User: How does this nanobody sit on its target, the large ribosomal subunit protein eL30?

Target: MVATKKTKKSLESINSRLQLVMKSGKYVLGYKQTLKMIRHGKVKLVILANNCPALRKSEVEYYAMLAKTGVHHYSGNNIELGTACGKYYRVCTLAIIDPGDSDIIRNMPEQTGEK

Starting nanobody: QVQLVESGGGLVQAGGSLRLSCTASGRTFDDYSIAWFRQAPGKEREFLATVDVATGLTYYMDSVKGRFTISRDKGKNTVYLQMDSLKPEDTAVYYCTAANEDDPDKEYWGQGTQVTVSS

Backbone model:
Amino acid sequence: MVATKKTKKSLESINSRLQLVMKSGKYVLGYKQTLKMIRHGKVKLVILANNCPALRKSEVEYYAMLAKTGVHHYSGNNIELGTACGKYYRVCTLAIIDPGDSDIIRNMPEQTGEK
Amino acid sequence: QVQLVESGGGLVQAGGSLRLSCTASGRTFDDYSIAWFRQAPGKEREFLATVDVATGLTYYMDSVKGRFTISRDKGKNTVYLQMDSLKPEDTAVYYCTAANEDDPDKEYWGQGTQVTVSS
């Protein structure tokens, strides 16, 4: 059935997948709301900018680990992540509640994609 | 909360320069990104550039990159927009905004300052 599969979606930049979440999905921005949603078990994926302050980064990682929530370390800084989210301000921390039409969740943990 | 006041607008010849100021009242200026927008008559607001106050990191739209420079003075709670090589199409009301990722439903806007670039 799925013998040959186009890898187009797995080659898409994380920015394109994020834009689709912003358009069709559910998310929260910022450190406070991210921690709140992690504690309530609502987060599918956390994304951290590469310049997230160390104390905030460690705390978010700890709570995500307890909740078994994936964390992606975005390669860009907080202005770059904010721009990728379609915002005019920095974003250090983003939590995806519902990816909507985006395949960002499915493609992040693609380590064991055997048939 | 923060209140924003723009200043420095005026009339200038094409090719000239102006420096706009955006002064914020409030204690946590470092918590914000400050952005500049403009709106020409009959057009939608256009985002131009932003600075993260804490880090000084910036982003510029291609339409102003290389001509406009955003900077901040944390001691004065002020963000500047240096506008060089001005063109008649830069004529607009310029607004600054402040936003914080931890309170994304609250964007603060200044009153605007008019910039007019004559041919």

Expert: Structures and binding outcomes here all come from prediction, not measurement. Numbering is sequential along each chain.

The binder's Ala35, Phe37, Phe47 and Thr50 surround Tyr88 in a target loop, while its Ser33 and Ala99 meet target Tyr89. Binder Asp52 forms a salt bridge with target Arg90. In CDR3, Glu101 and Asp102 hydrogen-bond to the target's backbone.

User: How would you rate Thr50Val with Tyr59Lys in the binder?

Expert: Beneficial, most likely. Val50 gives up a hydrogen bond to target Tyr88's backbone but still rests against that residue. Lys59 hydrogen-bonds to target Thr83, which tyrosine only touched, and reaches target Ile79. Either swap could be responsible, and this mutant becomes the baseline.

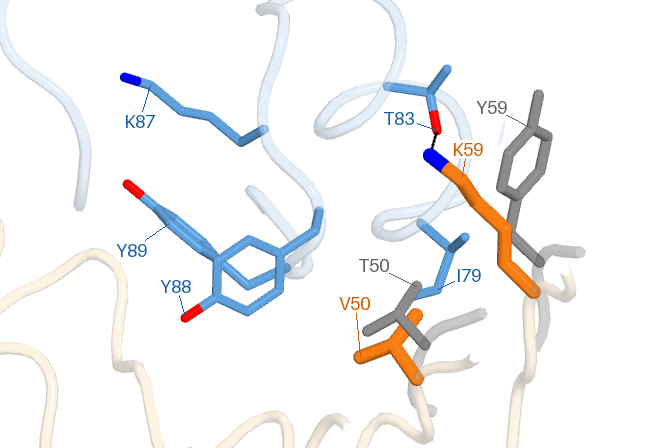
Thr50Val and Tyr59Lys near target Ile79, Thr83 and Tyr88, with old side chains gray, new ones orange and target residues blue. Dashes in these pictures mark polar contacts in a single prediction; the text counts only contacts that most of the models share.

User: What is the binding outcome of Glu101Ile?

Expert: Greatly impaired predicted binding, with no reliable placement of the binder. Glutamate hydrogen-bonds to the backbone of target Cys92 and Thr93, which isoleucine's hydrocarbon side chain cannot do.

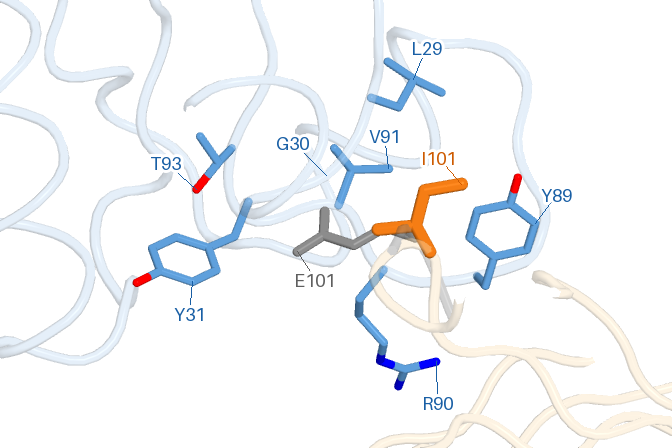
Glu101Ile near target Gly30, Val91 and Thr93.

User: What do Ser33Gly and Val50Ala together do to the interaction?

Expert: They loosen it sharply in the prediction. Gly33 loses serine's hydrogen bond to target Arg90's backbone and only grazes target Tyr89, while Ala50 still meets target Tyr88. Trimming both may leave this loop poorly supported, though their effects cannot be separated.

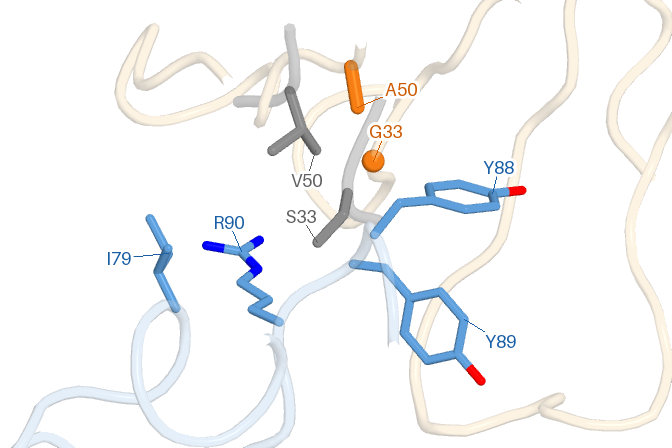
Ser33Gly and Val50Ala near target Tyr88, Tyr89 and Arg90.

User: How would you categorise Leu57Tyr?

Expert: Strongly affinity-reducing, as modelled. Leucine lies against target Asn77. Tyrosine meets target Ile79 instead, and binder Lys59 loses its contact there, so the ring may crowd its neighbour.

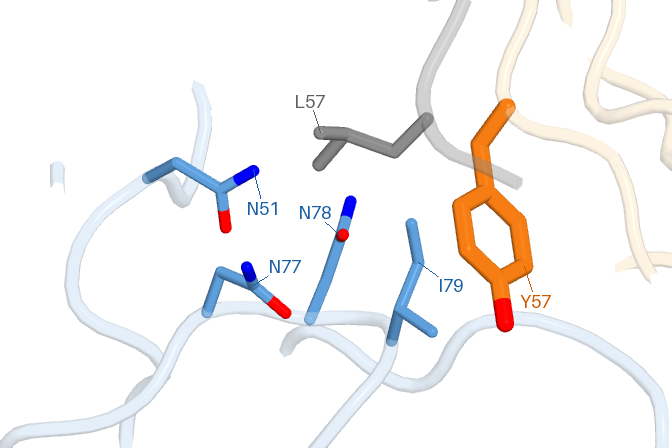
Leu57Tyr near target Asn77 and Ile79.

User: Does Glu101Arg strengthen or weaken the complex?

Expert: It is predicted to weaken it greatly, leaving no trustworthy pose. Arginine reverses the charge and donates hydrogen bonds, whereas the target backbone here seems to need an acceptor.

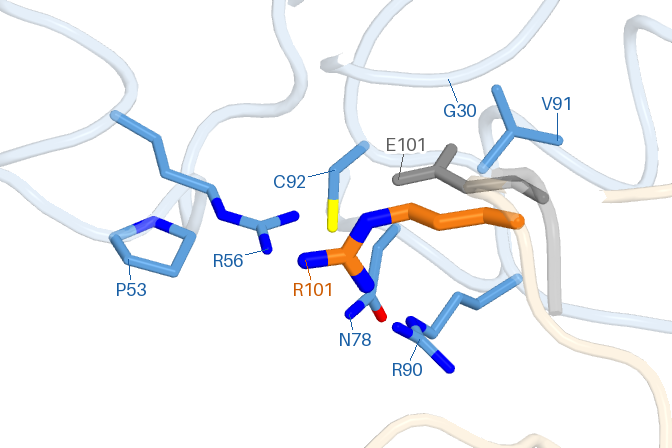
Glu101Arg laid onto the baseline's pose, near target Arg90, Val91 and Cys92.

User: What does Ser33Thr do to binding?

Expert: Nothing notable; predicted binding holds steady. Threonine keeps a hydroxyl, the bond to target Arg90's backbone and the contact with target Tyr89. Its extra methyl brings no clear gain, so the baseline retains serine.

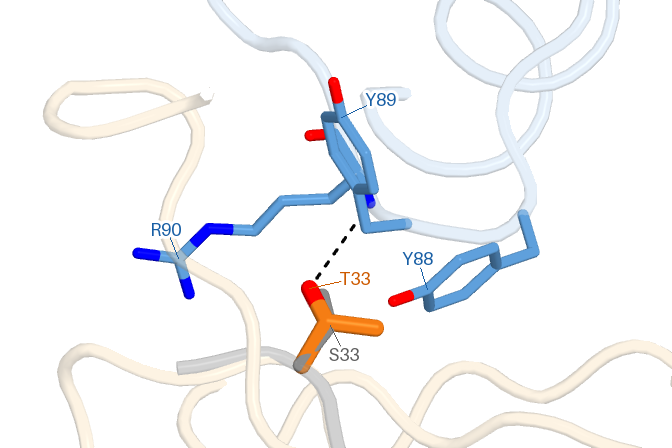
Ser33Thr near target Tyr89 and Arg90.

User: How would you rate Asp52Glu?

Expert: Very harmful, most likely. The salt bridge with target Arg90 survives, but the hydrogen bond to target Asn78 and the contact with target Ile79 disappear. Charge alone appears insufficient; aspartate's shorter reach probably matters too.

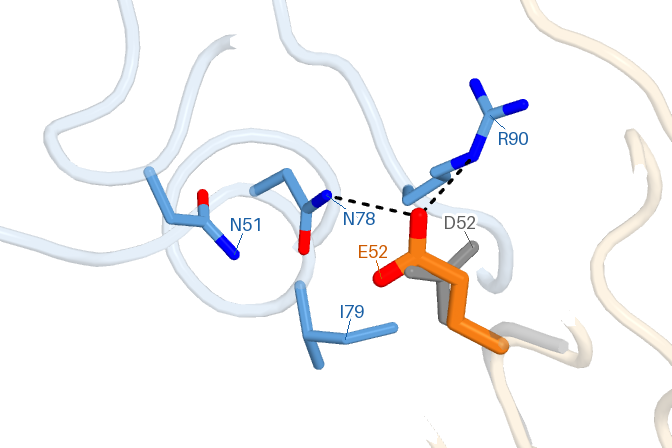
Asp52Glu near target Asn78, Ile79 and Arg90.

User: How does binding fare with Asp102Ser?

Expert: It is heavily impaired in the prediction. Aspartate hydrogen-bonds to the backbone of target Tyr31 and Lys32 and pairs with target Arg56. Serine, shorter and uncharged, makes no lasting contact.

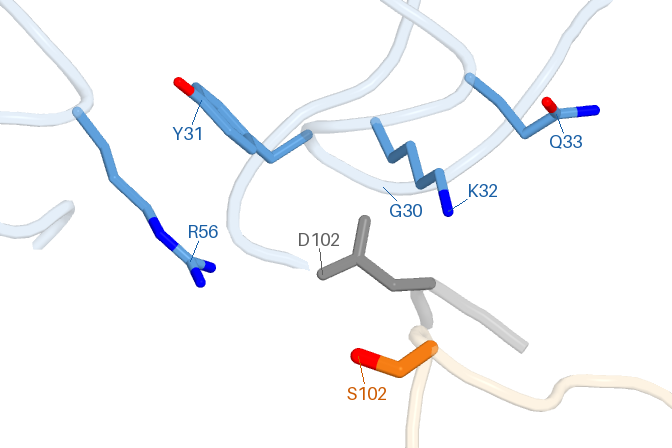
Asp102Ser near target Tyr31, Lys32 and Arg56.

User: What do Thr55Ser and Leu57Gly do to the interaction?

Expert: They are expected to loosen it. Binder position 55 only brushes target Asn51 and Asn78 either way, while Gly57 loses leucine's contact with target Asn77. Binder Glu101's neighbour Asp102 also loses its bond to target Lys32. The contacts point toward the missing leucine, but this pair cannot establish that.

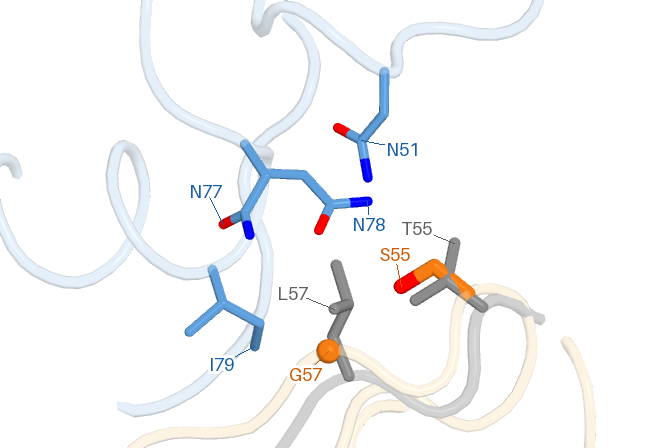
Thr55Ser and Leu57Gly near target Asn51, Asn77 and Asn78.

User: Which category does Asp52Gln fall into?

Expert: Strongly affinity-reducing by prediction, with no dependable binding pose. Glutamine is longer than aspartate and lacks the charge to pair with target Arg90, so it probably sacrifices both fit and attraction.

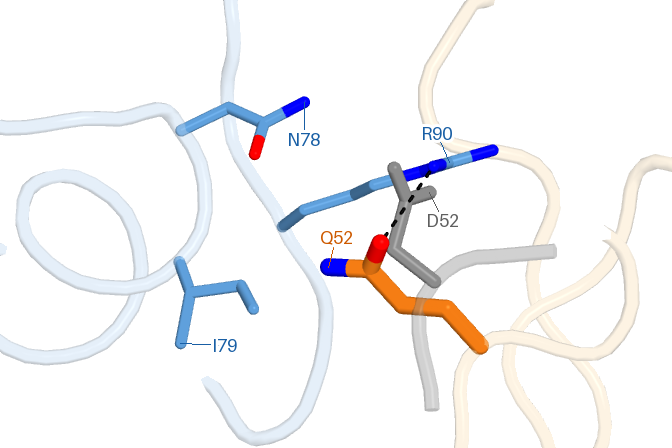
Asp52Gln near target Asn78 and Arg90.

User: Do Leu57Ser and Glu107Phe together strengthen or weaken the complex?

Expert: They weaken the modelled complex. Ser57 touches target Ile79 in place of Asn77. Phe107 meets target Tyr89 but cannot keep glutamate's hydrogen bond to target Tyr88, which also loses touch with binder Ala35 and Val50. Either swap could carry the cost.

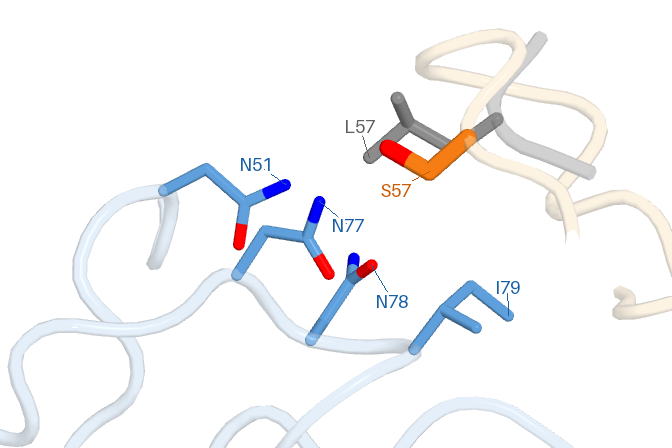
Leu57Ser near target Asn77 and Ile79.

User: What does Glu101Ser do to binding?

Expert: It weakens predicted binding severely, and the binder's placement becomes uncertain. Serine is polar, but presumably too short, and without the charge, to replace glutamate at the backbone of target Cys92 and Thr93.

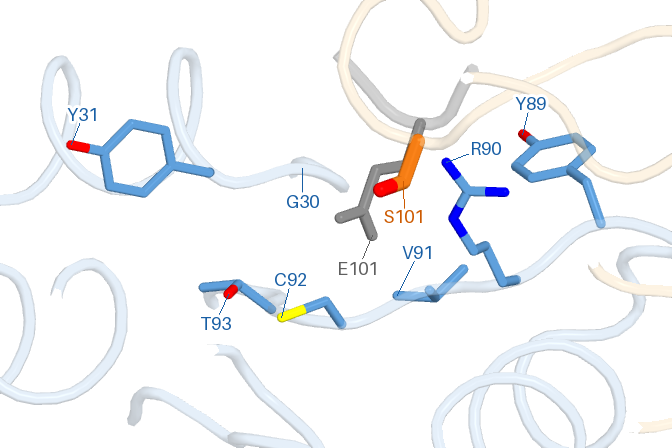
Glu101Ser near target Cys92 and Thr93.

User: How would you rate Asp102Glu?

Expert: Beneficial, most likely, and this mutant becomes the baseline. Glutamate keeps the backbone bonds to target Tyr31 and Lys32 and now lies against Tyr31, though the salt bridge with target Arg56 goes. Binder Ala35 and Val50 also lose target Tyr88, so the contacts do not fully explain the gain. A longer acid may better suit the start of this helix, where backbone NH groups are exposed.

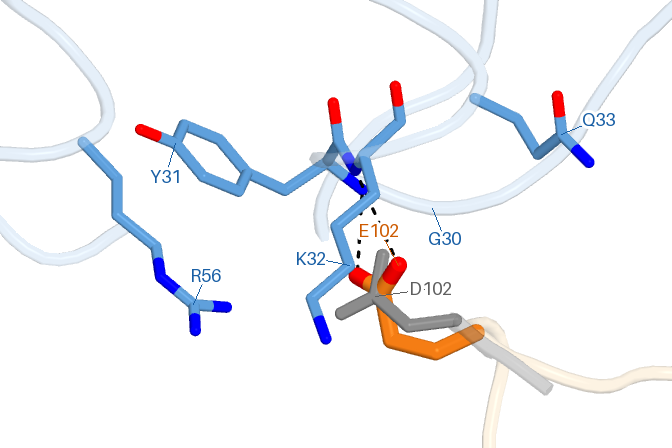
Asp102Glu near target Tyr31, Lys32 and Arg56.

User: What is the outcome of Tyr32Val with Glu101Tyr?

Expert: Severely impaired predicted binding, without a credible pose. Binder Tyr32 only skims target Arg90, whereas Glu101 bonds to the target backbone. The other swaps at 101 suggest that losing glutamate is enough, leaving valine's own effect unknown.

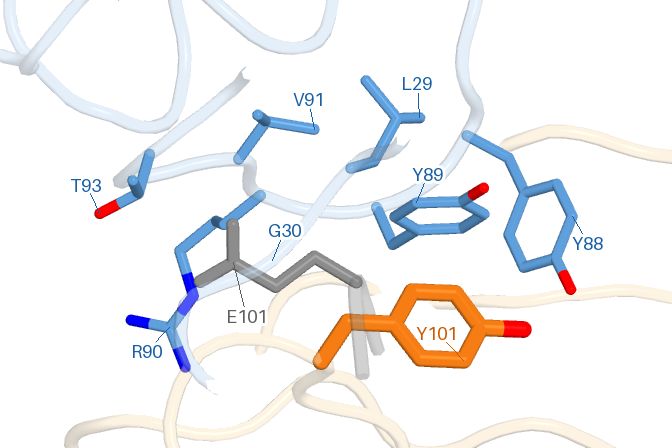
Glu101Tyr near target Gly30, Val91 and Thr93.

User: What does Ser33Tyr do to the interaction?

Expert: It loosens the computed interaction drastically, and no convincing arrangement emerges. Serine fits against target Tyr89 while bonding to target Arg90's backbone. That space accepts threonine but is probably too tight for an aromatic ring.

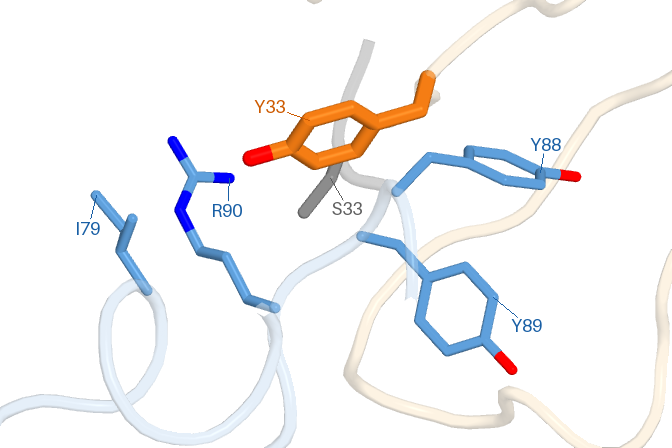
Ser33Tyr near target Tyr89 and Arg90.

User: How would you categorise Ala99Ile?

Expert: Affinity-enhancing, according to the prediction, so the swap is kept. Alanine touches only target Tyr89, while isoleucine reaches Tyr88 as well. Binder Ala35 and Val50 regain Tyr88, and Lys59 regains target Ile79. The larger hydrophobic side chain plausibly fills spare room beside the rings.

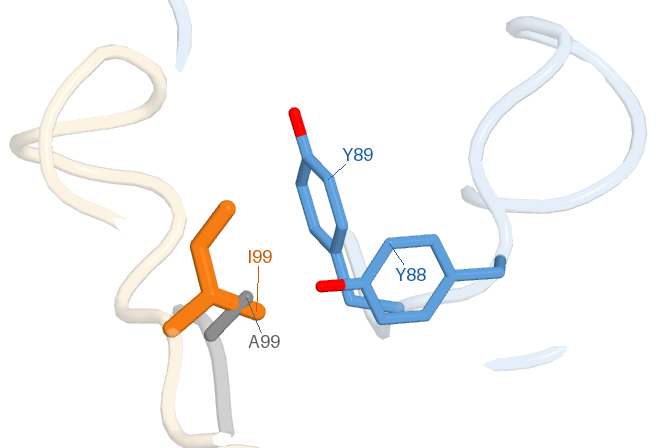
Ala99Ile near target Tyr88 and Tyr89.

User: Which design is best overall?

Expert: The one carrying Thr50Val, Tyr59Lys, Asp102Glu and Ala99Ile. Its predicted binding is far better than the start's, with a confidently modelled interface.

Final nanobody: QVQLVESGGGLVQAGGSLRLSCTASGRTFDDYSIAWFRQAPGKEREFLAVVDVATGLTKYMDSVKGRFTISRDKGKNTVYLQMDSLKPEDTAVYYCTAINEEDPDKEYWGQGTQVTVSS

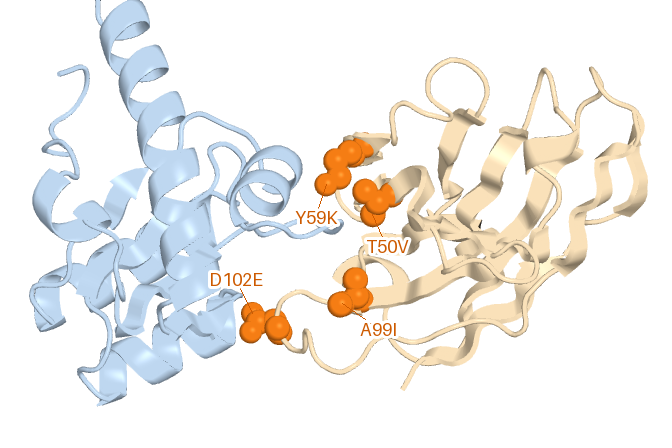
The final complex, with the target pale blue, the binder pale orange and side chains that differ from the start as orange spheres.

User: What does this target want from a binder?

Expert: The predictions favor acidic side chains of the right length. Binder Glu101 holds the backbone of target Cys92 and Thr93, Glu102 holds that of target Tyr31 to Gln33, and the shorter Asp52 links target Asn78 and Arg90.

Around target Tyr88 and Tyr89, they favor hydrophobic packing from binder Ile99, alongside Ala35, Phe37 and Phe47, with a small hydroxyl side chain at 33. Val50 and Lys59 are favored as a pair. Leu57 is worth keeping against target Asn77, and so, less certainly, is Glu107 at target Tyr88.

They argue against replacing Glu101, lengthening Asp52, putting serine at 102, or placing tyrosine at 33 or 57.